# Design review: a minibinder against a Bacteroidales DUF4313 domain-containing protein

The surface that the binder covered on this DUF4313 domain-containing protein from Bacteroidales was made mostly of strands and loops. It ran from a group of glutamates, across a proline and methionine patch, to a loop bearing a phenylalanine and an aspartate.

Target sequence: MNTQLAIIRSKGKEHICYREEECFVDVSYPMVTFTKGEDDFEIVKCDHPSMEETFLYQESRLSIVIEMYHNGWPALSLKDPVTHEIYTVLTVNLEDKAAFSLPDRAFVDINNNPDAMEFLLSNKLAEDTGYRRQSGWVSYPMVTLNLPTFYRLDPHAFSAILNIR

Starting binder, 77 residues: QRRLRKLRVALKYALRILQQFARQNGDMTEDEVAKIYQKLSQRGSEASLDILYRIMYLARNQDPEELTALLRSIAEQ

The binder met this surface with helix 1, helix 3, the following loop and the start of helix 4. None of these binders was made or assayed; all structures and binding effects were predicted. Each candidate was compared with its parent, the best design up to that point.

## p.Pro64Val

The substitution p.Pro64Val was predicted to strengthen binding greatly. Proline and valine both rested against target Ala98, so the contacts did not explain the gain. Valine may have suited the backbone at the start of helix 4 better than the more constrained proline. This candidate became the parent.

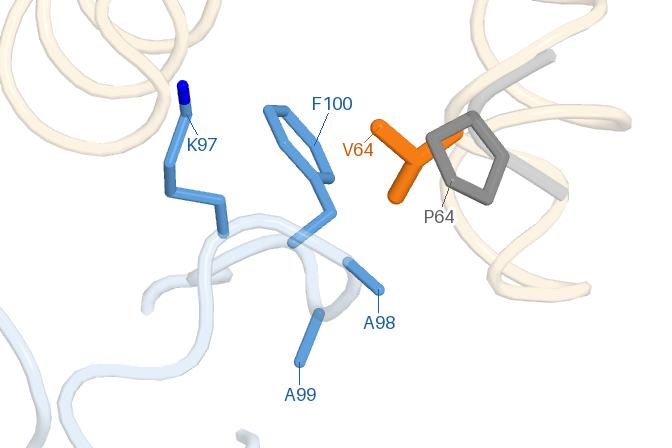
Close-up of p.Pro64Val, with the old side chain in gray, the new one in orange and target Lys97, Ala98, Ala99 and Phe100 in blue. Only one of the repeated predictions is pictured each time, with dashes for its possible hydrogen bonds; the text goes by what most predictions agree on, which may be fewer bonds.

## p.Tyr57Gln

Predicted binding was essentially unchanged by p.Tyr57Gln. The helix 3 tyrosine had made no lasting contact with the target, and glutamine only grazed target Met31, suggesting a peripheral position. The parent was kept.

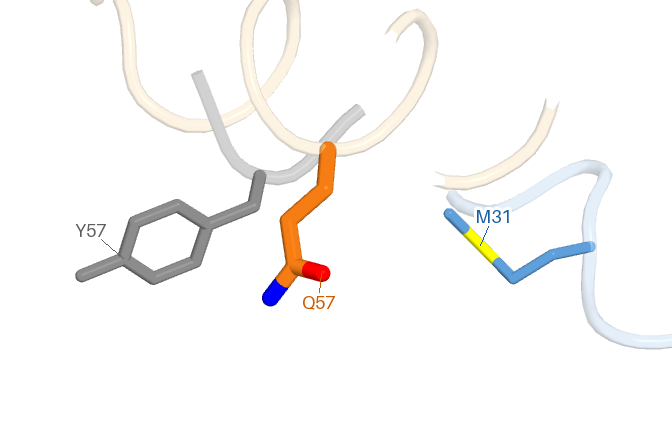
The p.Tyr57Gln substitution beside target Met31.

## p.Gln62Arg

The loop substitution p.Gln62Arg was predicted to weaken binding severely and was dropped. Glutamine had hydrogen-bonded to the backbone of target Phe100 and nestled among target Ala99, Phe100, Tyr131 and Met142. Arginine lay against target Trp73 instead, and the binder shifted, losing hydrogen bonds from helix 1 to the backbones of target Asn71 and Ser101. The longer, charged side chain probably could not reproduce glutamine's fit.

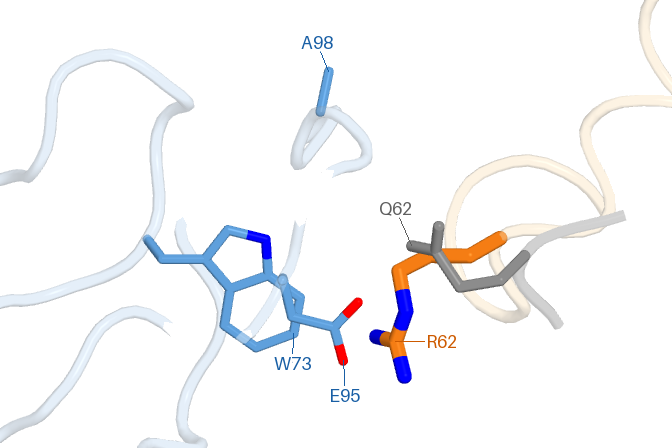
The p.Gln62Arg substitution with target Trp73, Glu95 and Ala98, the old binder overlaid on the new pose.

## p.Asn25Thr + p.Leu49Lys + p.Leu52Met

Together, p.Asn25Thr + p.Leu49Lys + p.Leu52Met were predicted to improve binding. In helix 1, Asn25 had hydrogen-bonded to the backbone of target Lys97, whereas threonine leaned on target Phe100. In helix 3, Met52 settled against target Met31, which leucine had only brushed, and Lys49 lightly touched the same residue where leucine had made no steady contact. Better nonpolar packing was a plausible cause, but no substitution could be credited individually. All three entered the new parent.

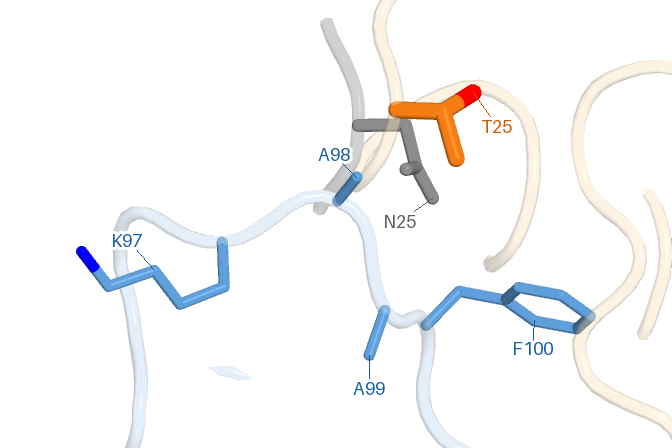
The p.Asn25Thr substitution near target Lys97, Ala98, Ala99 and Phe100.

## p.Arg60Tyr

In helix 3, p.Arg60Tyr was predicted to impair binding greatly. Arginine had formed a salt bridge with target Asp104 and a hydrogen bond with target Tyr29, while lying along target Tyr29, Leu102 and Arg105. Tyrosine retained only the packing against Tyr29 and a backbone hydrogen bond to Arg105. A neutral ring could not replace the charge pairing, which likely contributed to the loss. The parent stayed.

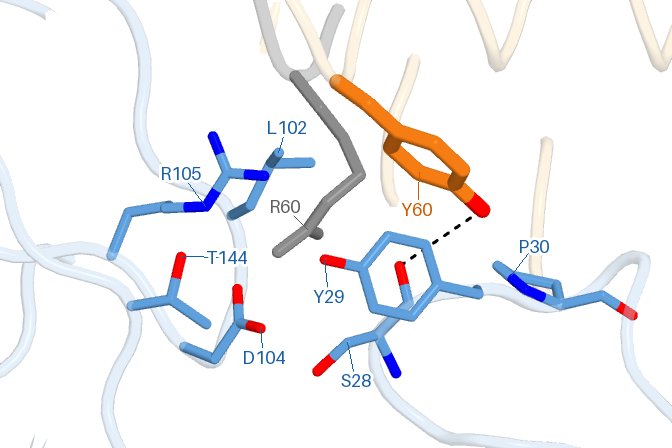
The p.Arg60Tyr substitution among target Tyr29, Leu102, Asp104 and Arg105.

## p.Val9Ile + p.Arg60Tyr + p.Gln62Arg

The combination p.Val9Ile + p.Arg60Tyr + p.Gln62Arg was predicted to weaken binding sharply and was set aside. Binder Val9 had rested on target Glu20; in the shifted pose, isoleucine only skimmed it and target Cys23 and Val25. Binder Tyr60 lacked the salt bridge, while Arg62 lost the hydrogen bond to target Phe100 and approached the like charge of target Arg105. These last two substitutions had each been damaging alone, so the effect of isoleucine could not be judged.

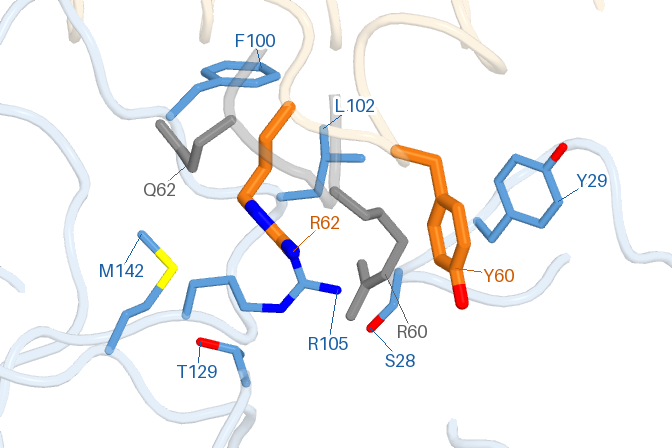
The p.Arg60Tyr + p.Gln62Arg substitutions with target Tyr29, Phe100, Arg105 and Met142.

## p.Gln62Arg

Applied alone to the current parent, p.Gln62Arg was again predicted to impair binding severely. This time arginine touched target Ala99, Tyr131 and Met142, and hydrogen-bonded to the backbone of target Ala98 in place of Phe100. The new bond apparently did not compensate for the one glutamine had made. The substitution was not adopted.

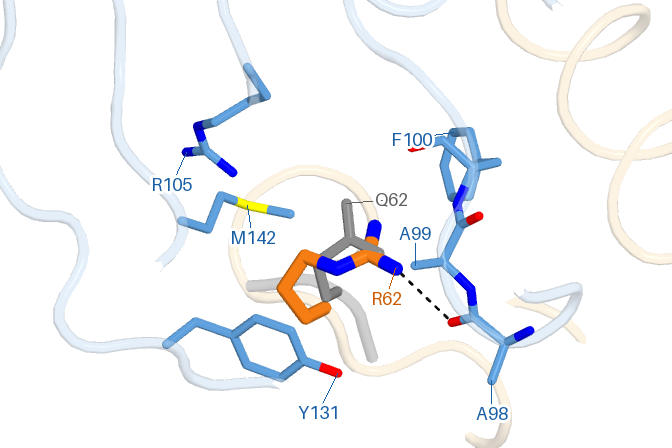
The p.Gln62Arg substitution near target Ala98, Ala99, Phe100, Tyr131 and Met142.

## p.Arg16Leu

With p.Arg16Leu, predicted binding stayed about level. The helix 1 arginine had hydrogen-bonded to the backbone of target Leu162, and leucine made no persistent contact. That bond seemed dispensable, perhaps because water could satisfy the same groups. The parent was retained.

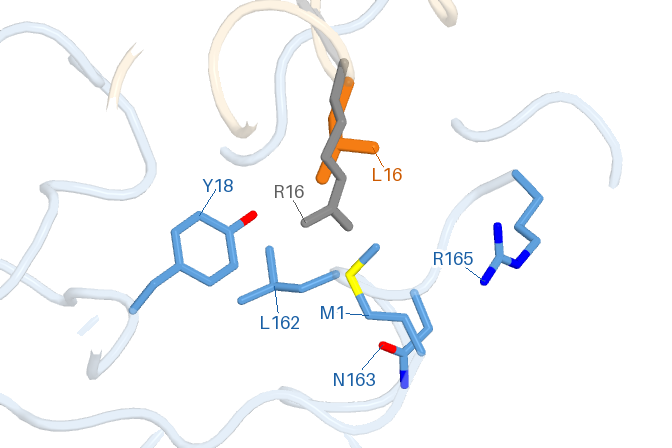
The p.Arg16Leu substitution with target Tyr18, Leu162, Asn163 and Arg165.

## p.Asp27Glu

The substitution p.Asp27Glu was predicted to leave binding much as it was. Neither side chain engaged the target steadily from this binder loop, and the charge was conserved, so an extra methylene probably mattered little. It was not carried forward.

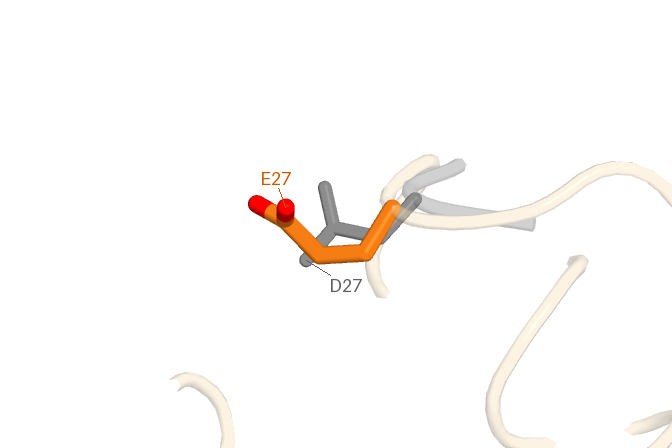
The p.Asp27Glu substitution, with no target residue near enough to be drawn.

## p.Gln24Glu

No appreciable change in binding was predicted for p.Gln24Glu, and the parent stood. Like glutamine, glutamate at this helix 1 position sat against target Phe100 and Ser101 and hydrogen-bonded to the serine. Lacking an amide donor, it gave up the bond to the backbone of target Asn71, but it accepted one from target Trp73. The exchange appeared roughly even.

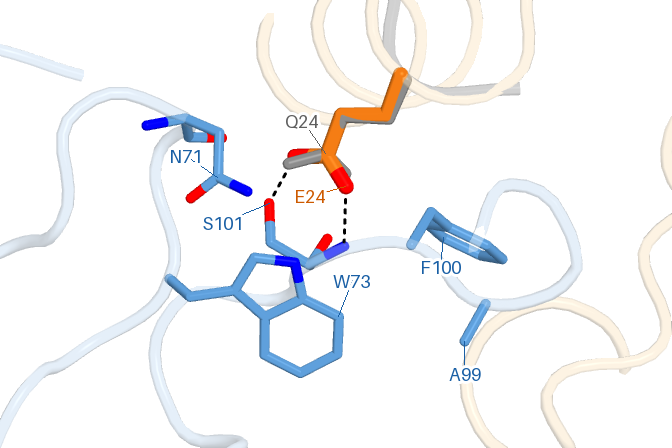
The p.Gln24Glu substitution among target Asn71, Trp73, Phe100 and Ser101.

## p.Ile17Phe

Enlarging a helix 1 side chain through p.Ile17Phe was predicted to weaken binding. Isoleucine had covered target Pro30, whereas phenylalanine reached target Phe100 and Leu102 instead. Binder Ala14 also lost touch with that proline. The ring may have been too bulky to let the helix sit closely there, and isoleucine was kept.

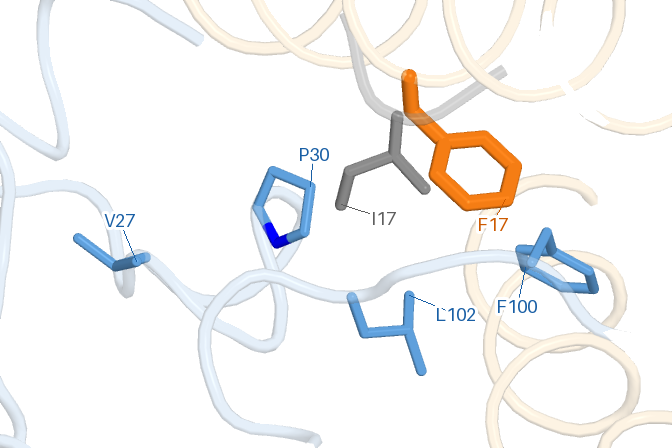
The p.Ile17Phe substitution with target Val27, Pro30, Phe100 and Leu102.

## p.Gln24Glu + p.Arg60Tyr + p.Gln62Arg

The candidate carrying p.Gln24Glu + p.Arg60Tyr + p.Gln62Arg was predicted to impair binding greatly and was discarded. Binder Glu24 kept its hydrogen bonds to target Ser101 but not Asn71, and binder Arg62 touched only target Tyr131. Binder Tyr60 preserved arginine's packing partners and bonded to the backbone of target Ser28, yet lacked the salt bridge. The single substitutions pointed to positions 60 and 62 as the likely causes.

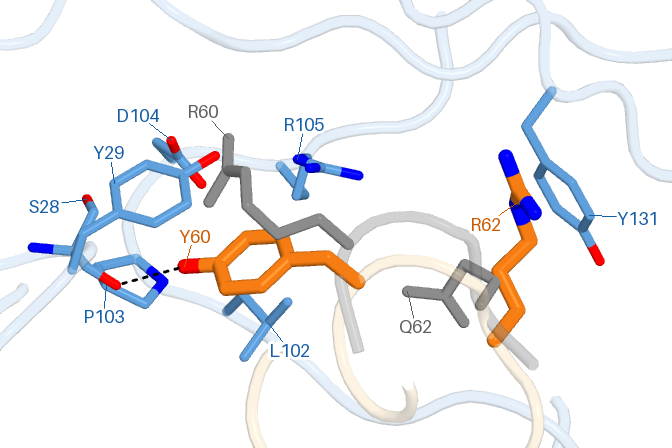
The p.Arg60Tyr + p.Gln62Arg substitutions near target Ser28, Tyr29, Asp104, Arg105 and Tyr131.

## p.Phe21Val

In helix 1, p.Phe21Val was predicted to weaken binding drastically. Both side chains touched target Phe100, so the contacts alone did not account for the loss. Valine presumably buried less of that ring and offered no aromatic pairing. The parent kept its phenylalanine.

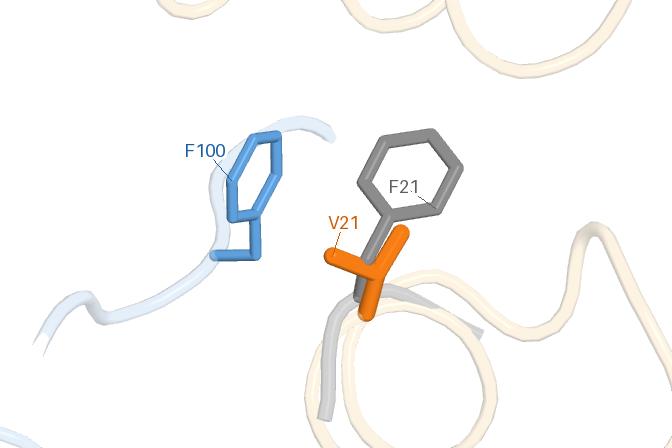
The p.Phe21Val substitution beside target Phe100.

## p.Val9Ile + p.Ala14Val + p.Gln62Arg

Combining p.Val9Ile + p.Ala14Val + p.Gln62Arg was predicted to impair binding severely. Binder Ile9 met target Glu20 as valine had, while binder Val14 lost alanine's contact with target Pro30. Binder Arg62 lay against target Phe100, Tyr131 and Met142 without the backbone hydrogen bond. Arginine alone could have explained the result, leaving the two helix 1 substitutions unresolved. None was kept.

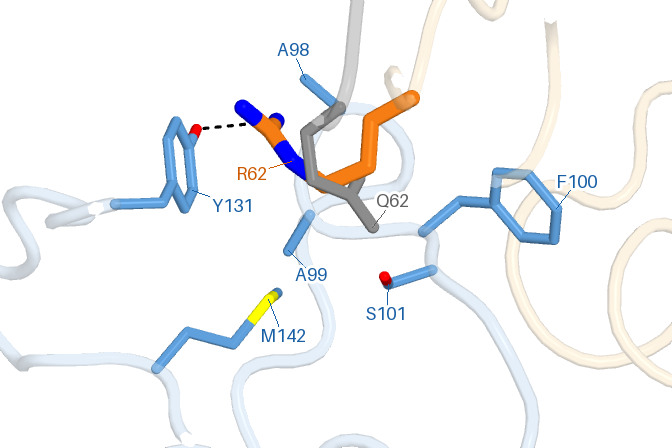
The p.Gln62Arg substitution with target Ala99, Phe100, Tyr131 and Met142.

## p.Tyr53Asp

Binding was predicted to change little with p.Tyr53Asp. The helix 3 tyrosine had rested on target Met31, which aspartate scarcely reached. Binder Met56 also lost contact with that methionine, while binder Ala10 gained it, suggesting that this patch could be covered in more than one way. The parent remained.

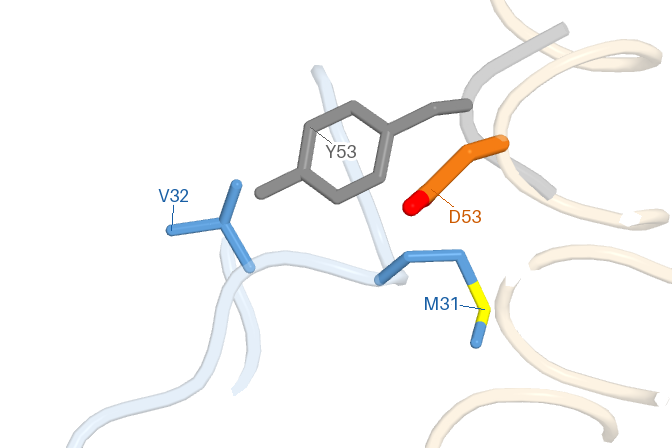
The p.Tyr53Asp substitution near target Met31 and Val32.

## p.Asn25Thr + p.Leu49Lys + p.Leu52Met + p.Pro64Val

The best design carried these four substitutions, which together were predicted to strengthen binding greatly over the starting binder. Its interface was modelled with confidence.

Final sequence: QRRLRKLRVALKYALRILQQFARQTGDMTEDEVAKIYQKLSQRGSEASKDIMYRIMYLARNQDVEELTALLRSIAEQ

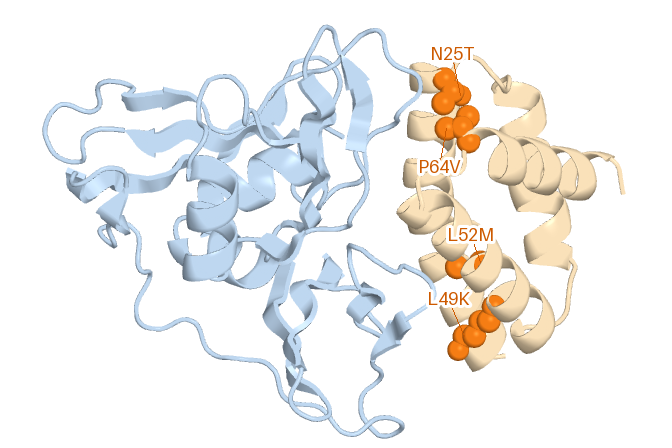
The whole final complex, with the target in pale blue, the binder in pale orange and side chains that differ from the start as orange spheres.

The predictions favored a largely nonpolar enclosure for target Phe100, supplied in the final binder by Phe21, Thr25, Ala59, Val64 and Leu67. They preferred an aromatic ring over valine at binder position 21, and valine over proline at 64. Against target Pro30, isoleucine at binder position 17 fared better than the bulkier phenylalanine. Binder Thr25, Lys49 and Met52 were supported only as a set.

Binder positions 16, 24, 27, 53 and 57 each tolerated the one replacement tried, without gain. Binder Arg2, Arg5, Lys6 and Lys12 complemented target Glu20, Glu22 and Glu38, and binder Tyr13 lay among target Tyr18, Val25 and Pro30, but these positions were never varied.

Among the polar contacts, the predictions favored a long, positive arginine at binder position 60, pairing with target Asp104, and a neutral glutamine at 62, bonding to the backbone of target Phe100. The binder substitutions they argued against were tyrosine at 60, arginine at 62, valine at 21 and, less strongly, phenylalanine at 17.